# Swapping Residues on a Nanobody Against a YCII-Related Domain Protein

The target is a YCII-related domain-containing protein from the yeast family Sporidiobolaceae, and the sequence shown may be one domain of it. The binder is a nanobody, a single antibody domain that contacts its target mainly through three loops, CDR1, CDR2 and CDR3. Every structure and every statement about binding here was computed; nothing was measured.

Target sequence: MLSLARPLARTSGLCLAQPARLSRRFPTSPVLRSFSMSASSAQKHNPWAEQLPKPADQLNSYLASLPDFAEGSKRMSIRPKHLEHAAEGFKLGWIVQAGATFADDSRTQMTGSWFLLREESLEKARARLAQDVYATDGAWDMSRATITPVAIAKH

Starting nanobody sequence: QVQLVESGGGVVQPGRSLRLSCAASGSNFILIVMGWYRQAPGKQRELVASITVSSGDTNYADSVKGRFTISRDNSKNTMYLQMNSLKPEDTAVYYCYADVLRVYRGGPAVLVDYWGQGTQVTVSS

In silico complex, binder last:
Amino acid sequence: MLSLARPLARTSGLCLAQPARLSRRFPTSPVLRSFSMSASSAQKHNPWAEQLPKPADQLNSYLASLPDFAEGSKRMSIRPKHLEHAAEGFKLGWIVQAGATFADDSRTQMTGSWFLLREESLEKARARLAQDVYATDGAWDMSRATITPVAIAKH
Amino acid sequence: QVQLVESGGGVVQPGRSLRLSCAASGSNFILIVMGWYRQAPGKQRELVASITVSSGDTNYADSVKGRFTISRDNSKNTMYLQMNSLKPEDTAVYYCYADVLRVYRGGPAVLVDYWGQGTQVTVSS
């Protein structure tokens, strides 16, 4: 986003662009550098920008609840990068819908995120969410995350 | 639709102060969080300060803590950043930011992020 253009897919089935706007578990050895984008090695990896393994409508759907750390959550410092990354997920079809959760009906205190995402399996859905900058950099408390296989109703 | 308009940037000597303002305007919205981010040339945008509108809770980057103060005037939907003891390292474009809940009568709420155009702050002797 960044600065000027609105995401085209903000309110219909493409929904909110969660802010926006990257950890590797493996060492960045010479063998692995061929899989890294060398010009972007200083940037956080965007799990939502990866190529889908099959068309989105052939993937399973998962509903995730992703609470922030109750204290010390780094949501605001990470938010522009998360929004940027998530926008790619909406565009490519990894993310069907997403948004913030709130403490109560006043909707004045954000407490985390929710995602309706596409993936091949529950384990892969959890792994992908765990690569989001909100997970790697200290916004989401993944130990409290819940991820449930779902079917999307159509009428 | 919400618009954020910044003002107050400029060129100042180290040790001096500036006050940035950001006015939010539009209809059918509730401000959830407002904040300031900055971006220096060649660097990624970083949080400077944010404020949760309902509680007044603030969050500051370590690099500005004790020198910068974020505040709001609820009556005008305006946020301020008082920047004291400015250093050359504070040189950047400063962007106003808001998380906004758009509320339609009888319709579902939608969470939207808005950014201002940016205002340049330059600290140099």

Residues are numbered sequentially along each chain, so nanobody numbers may differ from standard antibody schemes.

The site on the target combines three surfaces. Helical residues M76, S77, R79, P80, K81 and L83 form one part, strand residues A100 and F102 another, and loop residues Q43, R107, T108, Q109 and M110 the rest. It is largely greasy, with positive charge at R79, K81 and R107.

In the starting model, binder CDR1 residues I32 and V33 and CDR2 residue S50 met this surface, as did framework residues Y37, L47 and W115. S54 in CDR2 reached target T108. From CDR3, Y97 and D99 engaged target R79, L101 lay on R107, L111 on A100, and D113 on L83. Each design below was compared with the parent sequence, the best one so far.

## D99G and L111A

The first design carried two CDR3 swaps, D99G and L111A. Predicted affinity fell sharply, and the parent sequence was kept. In the parent, D99 formed a salt bridge with target R79 and also touched M110, while L111 packed against A100. The model found no reliable placement for the new design. A likely reason is that glycine has no charge to offer R79 and alanine has less greasy surface for A100, though the pair cannot be separated.

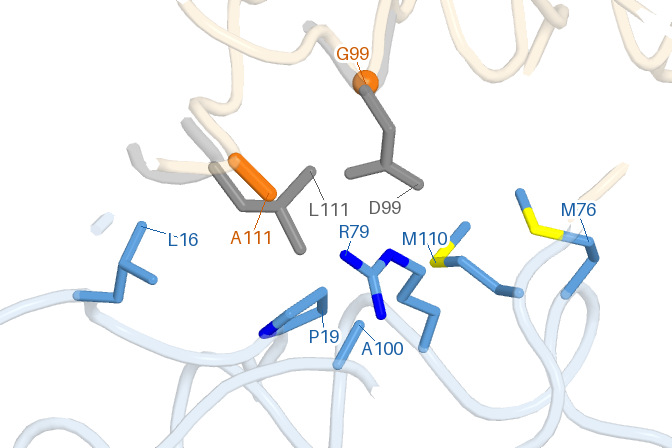
Binder swaps D99G and L111A near target residues R79, A100 and M110, with the old side chains in gray, the new ones in orange and the target in blue, laid onto the earlier pose. Dashes in these pictures mark polar contacts in a single prediction; a bond that most other predictions lack is treated as absent in the text.

## L101I and L111F

Next, L101I and L111F were made together in CDR3. The design came out far behind in the prediction, so neither swap was carried forward. L101 had rested on target R107 and L111 on A100; afterwards no dependable pose emerged. Both replacements are still greasy, so polarity is not the issue. The larger phenylalanine may have fitted poorly beside A100, but this is only an inference.

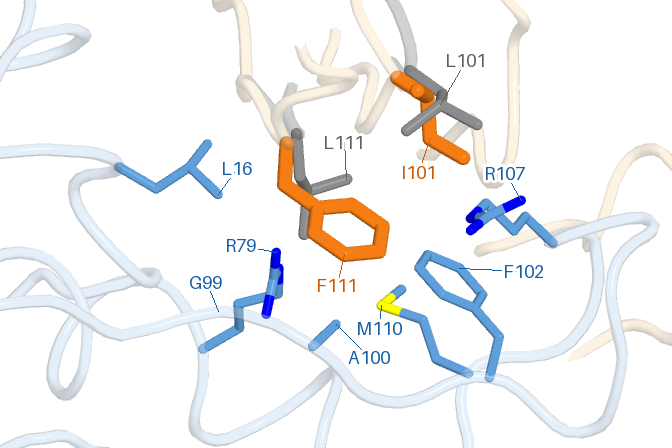
Binder swaps L101I and L111F near target residues A100, F102, R107 and M110, laid onto the earlier pose.

## I32R, L101Y and L111W

This design joined I32R in CDR1 to L101Y and L111W in CDR3. It was much less likely to bind, by the model, and the parent sequence stayed in place. Binder I32 had packed against target T108 and M110, L101 against R107, and L111 against A100. None of these contacts could be confirmed after the swaps. The arginine probably suited the greasy M110 badly, and it brought positive charge to a site that already has plenty.

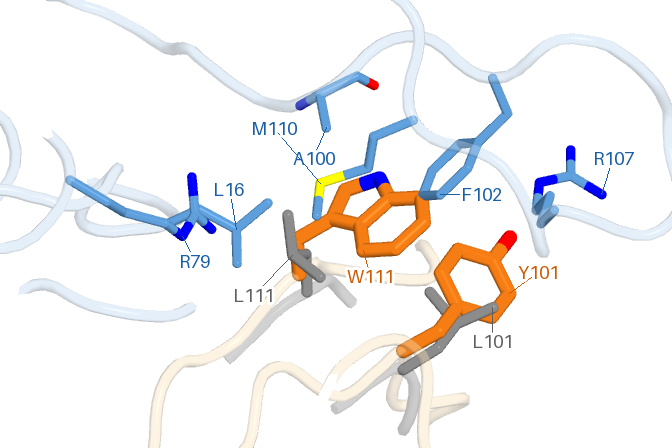
Binder swaps L101Y and L111W near target residues A100, F102, R107 and M110, laid onto the earlier pose.

## S54Q and R102D

S54Q in CDR2 was paired with R102D in CDR3. Predicted affinity fell, and both swaps were dropped. S54 had packed on target T108 and hydrogen-bonded to its backbone; Q54 kept the packing but not the hydrogen bond. Position 102 had no steady target contact before or after. The binder also shifted, and L111 lost its contact with A100. The missing hydrogen bond may have contributed, but R102D was not tested apart from it.

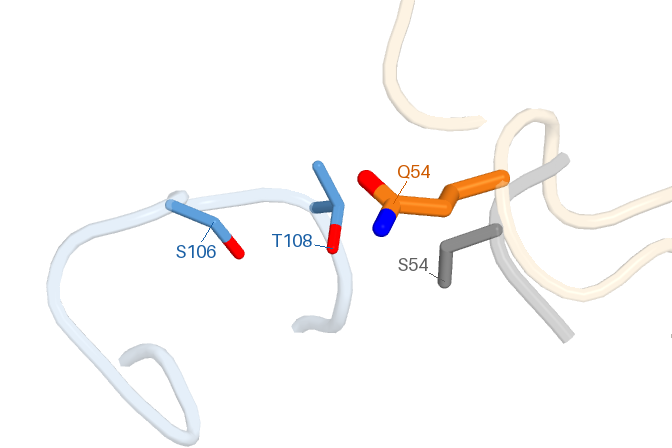
Binder swap S54Q near target residues S106 and T108.

## T52S, D57S and V112E

Three swaps came together here: T52S and D57S in CDR2, and V112E in CDR3. The combination is predicted to be neutral, and the parent sequence was retained. T52 had only grazed target T108 and Q109, and S52 lost even that. Position 57 made no steady contact either way, while E112 came lightly against R6. As the pose moved, I32 gained packing on F102 and L111 on M110. Most of these changes lay at the edge of the interface, which may be why so little changed overall.

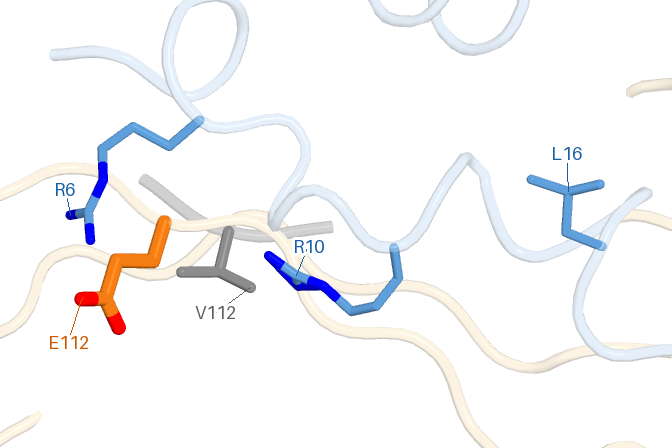
Binder swap V112E near target residues R6, R10 and L16.

## S54N and L111R

S54N in CDR2 was tested with L111R in CDR3. The modelled interaction got far weaker, and the parent sequence was unchanged. S54 had its hydrogen bond and packing at target T108, and L111 its packing on A100. No trustworthy pose remained to show what replaced them. Arginine's charge is a plausible problem beside greasy A100, although S54N may share the blame.

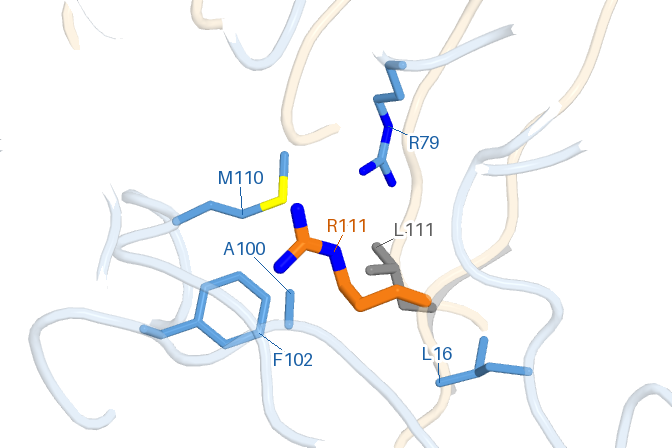
Binder swap L111R near target residues A100, F102 and M110, laid onto the earlier pose.

## R102G, R105S and D113Y

All three swaps in this design, R102G, R105S and D113Y, lay in CDR3. Predicted affinity rose by a large margin, and the three together became part of the new parent sequence. Positions 102 and 105 had no steady target contact before or after. Position 113 packed on target L83 in both versions, and L111 gained packing on M110 as the pose shifted. An aromatic tyrosine should suit greasy L83 better than a charged aspartate, but the gain belongs to the set, since no swap was tested alone.

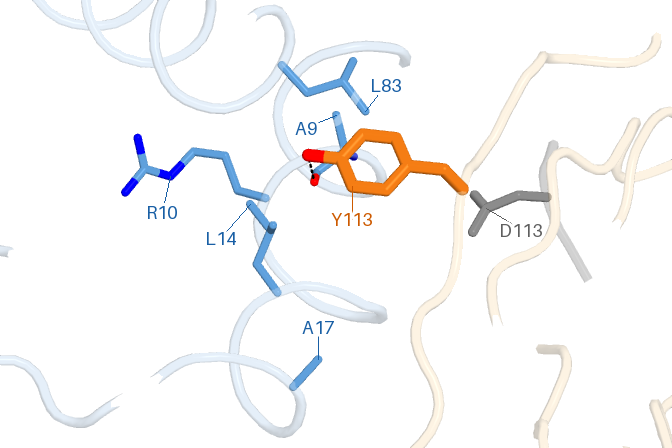
Binder swap D113Y near target residues R10, L14 and L83.

## I32N and Y97M

Working from the new parent, this design combined I32N in CDR1 with Y97M in CDR3. It fell far behind in the prediction and was set aside. Binder I32 had packed on target T108. Y97 had lain against M76, R79 and L83 and hydrogen-bonded to R79. The altered design gave no pose worth reading. Methionine is greasy but cannot replace tyrosine's hydrogen bond, which may explain part of the loss; polar N32 may explain another part.

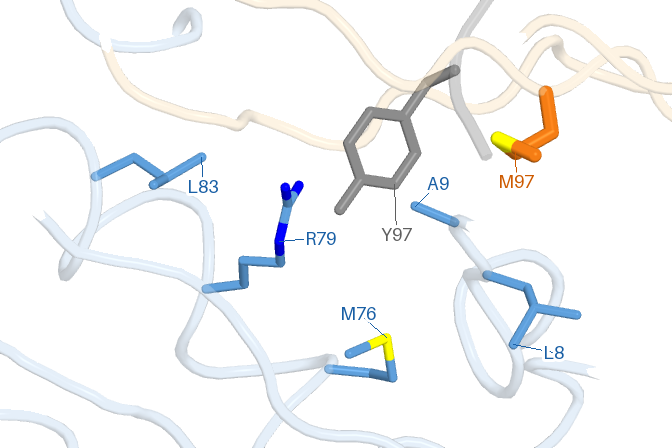
Binder swap Y97M near target residues M76, R79 and L83.

## Y97D and Y104I

Y97D and Y104I were both CDR3 swaps. The pair is predicted to be strongly deleterious, and the parent sequence held. Y97 again supplied packing on target M76, R79 and L83 plus the hydrogen bond to R79, whereas Y104 touched nothing steadily. The model could not place the result with confidence. Aspartate could in principle attract R79, but it lacks the aromatic ring that covered M76 and L83, a reasonable though unproven explanation.

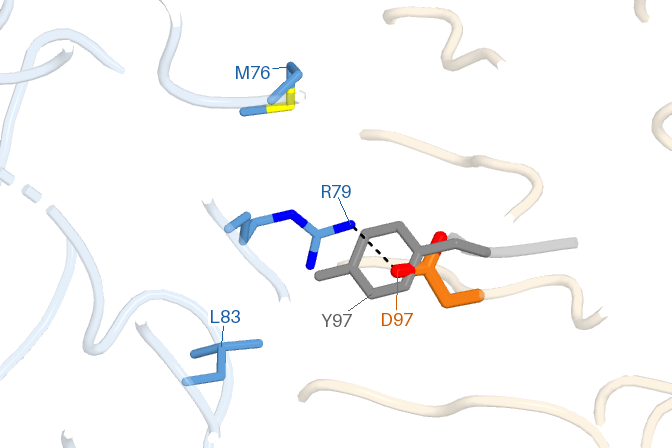
Binder swap Y97D near target residues M76, R79 and L83.

## L101K and Y104F

Here L101K was joined by Y104F, also in CDR3. Predicted affinity fell, and neither swap was kept. K101 still packed on target R107 and added a hydrogen bond to the backbone of S106, while I32 gained packing on F102. Position 104 remained without steady contact. On contacts alone the design looked richer. One possible cost is lysine's positive charge sitting beside the like-charged R107.

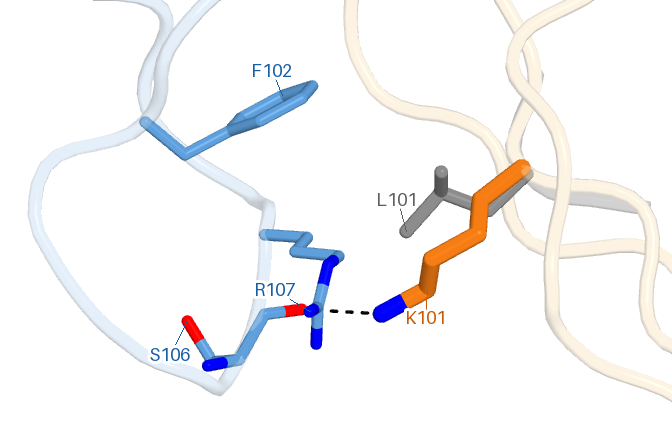
Binder swap L101K near target residues F102, S106 and R107.

## Y104L and Y113R

Y104L and Y113R changed two more CDR3 positions. By the model, this design was far less likely to bind, so the parent sequence remained. Y104 had no steady target contact to lose, while Y113 packed on L83. No firm pose was available afterwards. Putting a charged arginine against greasy L83 is the likelier difficulty, but Y104L could also have mattered.

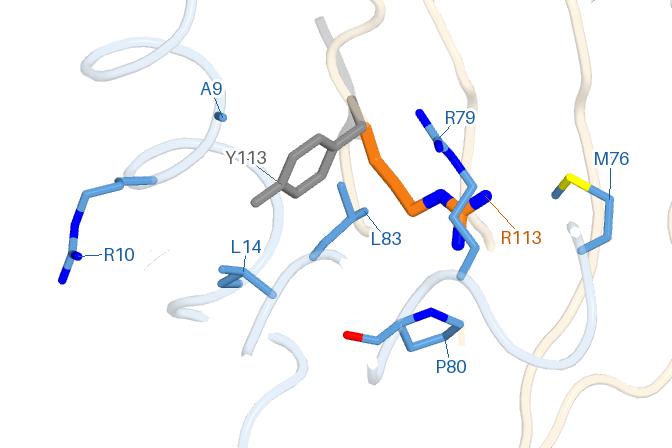
Binder swap Y113R near target residues R10, P80 and L83, laid onto the earlier pose.

## V33G, Y97L and D99L

This design took V33G from CDR1 together with Y97L and D99L from CDR3. The modelled interaction weakened greatly, and all three swaps were discarded. V33 had packed on target M76, Y97 had packed on M76, R79 and L83 with a hydrogen bond to R79, and D99 had held R79 in a salt bridge while touching M110. No secure pose survived. Neither leucine can supply the polar or charged partner that R79 had, which probably hurt.

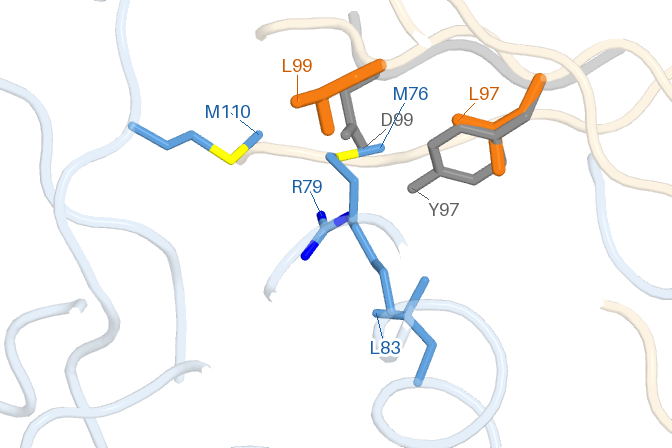
Binder swaps Y97L and D99L near target residues M76, R79, L83 and M110, laid onto the earlier pose.

## V110I, V112I and Y113D

V110I, V112I and Y113D altered three neighbors near the end of CDR3. Predicted affinity dropped a long way, and the parent sequence was kept. V110 had packed on target L4, V112 had no steady contact, and Y113 had packed on L83. What followed could not be modelled reliably. Y113D restored the starting aspartate and so removed an aromatic ring from L83, a plausible cause, with the two isoleucines as possible contributors.

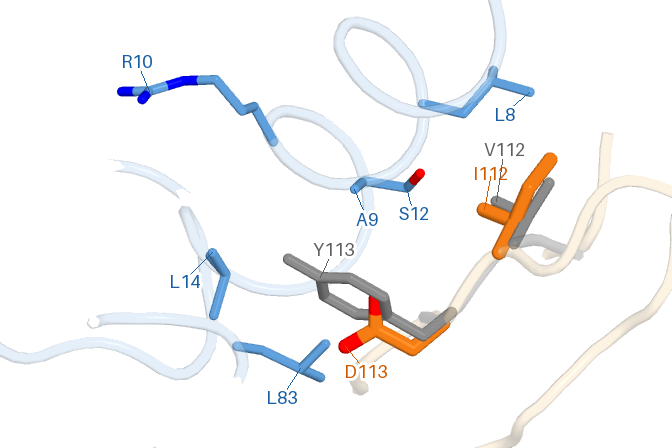
Binder swaps V112I and Y113D near target residues R10, L14 and L83, laid onto the earlier pose.

## Y104M and Y113R

Y113R appeared again, this time with Y104M. The design ranked far below the parent sequence in the prediction, and nothing was carried forward. As before, Y113 had packed on target L83 and Y104 had touched nothing steadily, and the new pose was too uncertain to interpret. Arginine at 113 has now met the same result with two different partners, which fits a poor match between its charge and L83, though it was never tested alone.

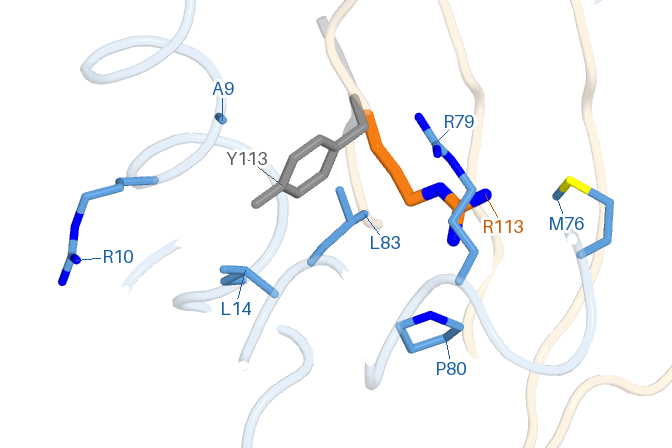
Binder swap Y113R near target residues R10, P80 and L83, laid onto the earlier pose.

## S54A and V112E

S54A in CDR2 was combined with V112E in CDR3. This design came out ahead in the prediction, and both swaps entered the parent sequence. The serine had already lost its hydrogen bond in the previous parent's pose, and A54 kept the packing on target T108. E112 made no steady contact. With a shift in pose, I32 packed on F102 and D99 added packing on R79. Those gains may account for the improvement, but they cannot be assigned to either swap.

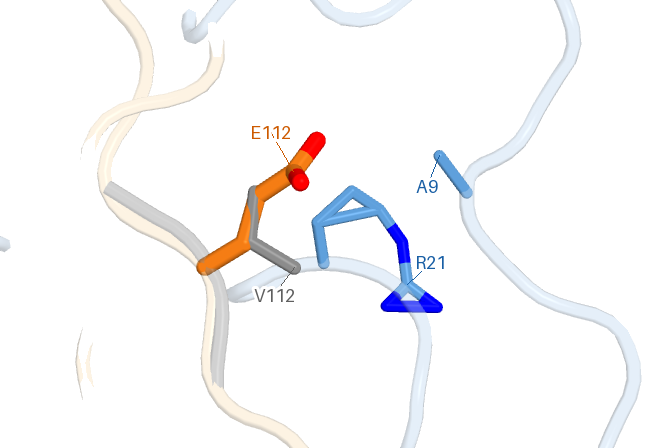
Binder swap V112E near target residues A9 and R21, with the old binder laid onto the new pose.

## I32T, N59T and L101Y

I32T in CDR1, N59T in CDR2 and L101Y in CDR3 were tried together. The set is predicted to be deleterious, and the parent sequence stood. T32 still packed on target F102, added T108 and M110, and hydrogen-bonded to the backbone of R107. Y101 kept its packing on R107 and gained a hydrogen bond to it. N59 lost a slight touch on M76, and L111 moved from A100 to F102. The contacts, mostly gains, do not explain the fall.

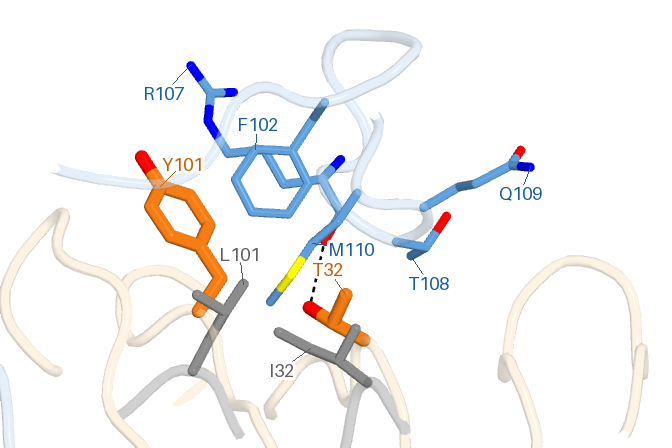
Binder swaps I32T and L101Y near target residues F102, R107, T108 and M110.

## Y113W and Y114R

The last design placed Y113W beside Y114R at the end of CDR3. Predicted affinity rose, and both swaps were retained. W113 packed on target L83 as Y113 had. Y114 had only brushed L22, and R114 had no steady contact. Tryptophan offers a larger aromatic surface to L83, which may have helped, but Y114R was not separated from it.

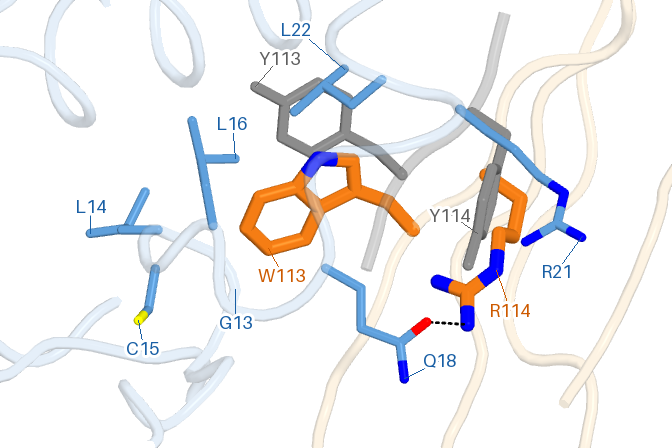
Binder swaps Y113W and Y114R near target residues L14, L16, R21 and L22.

## The best design

This last design was the best overall, with a predicted affinity far above that of the start. It carries S54A, R102G, R105S, V112E, D113W and Y114R relative to the starting sequence.

Final nanobody sequence: QVQLVESGGGVVQPGRSLRLSCAASGSNFILIVMGWYRQAPGKQRELVASITVASGDTNYADSVKGRFTISRDNSKNTMYLQMNSLKPEDTAVYYCYADVLGVYSGGPAVLEWRWGQGTQVTVSS

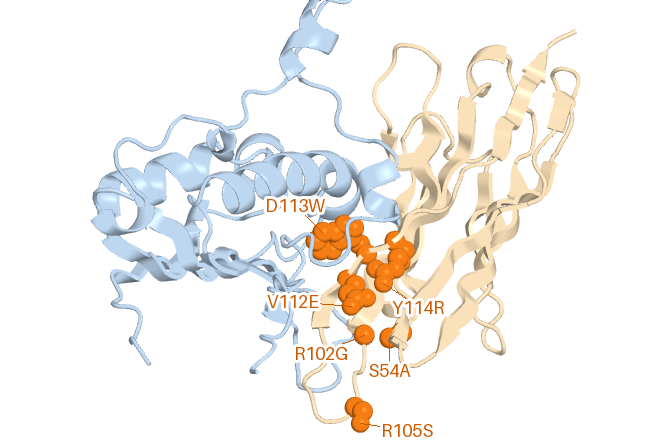
The whole final complex, with the target in pale blue, the binder in pale orange and the side chains that differ from the start as orange spheres.

## What this target wants from a binder

The predictions favor a binder that answers R79 with both a ring and a charge. At binder position 97, tyrosine packs on M76 and R79 and hydrogen-bonds to R79; methionine, aspartate and leucine all appeared in much weaker designs. At 99, aspartate forms the salt bridge with R79, and designs with glycine or leucine there fared badly. Each had companion swaps, so these are strong hints rather than isolated effects.

Around this anchor, the site favors greasy side chains of the right size. Leucine at 111 serves A100 and M110, and designs with alanine, phenylalanine, tryptophan or arginine there all fell far. Isoleucine at 32 suits F102; arginine, asparagine and threonine came with losses. Leucine at 101 lies on R107, and isoleucine, lysine and tyrosine brought no gain, even where contacts were added.

Facing L83, position 113 favors an aromatic residue: tyrosine and then tryptophan accompanied improvements, while arginine and a return to aspartate accompanied large falls. At 54, near T108, small alanine was part of a better design, whereas glutamine and asparagine were in weaker ones.

Positions 102, 105, 112 and 114 made little or no steady contact. Their swaps traveled with gains, but their own share is unknown. Position 104 also lacked contact, yet every design that changed its tyrosine did worse, so a residue that does not touch the target is not necessarily free to change. Above all, the predictions favor keeping the partners of R79 and avoiding added charge against the greasy patches.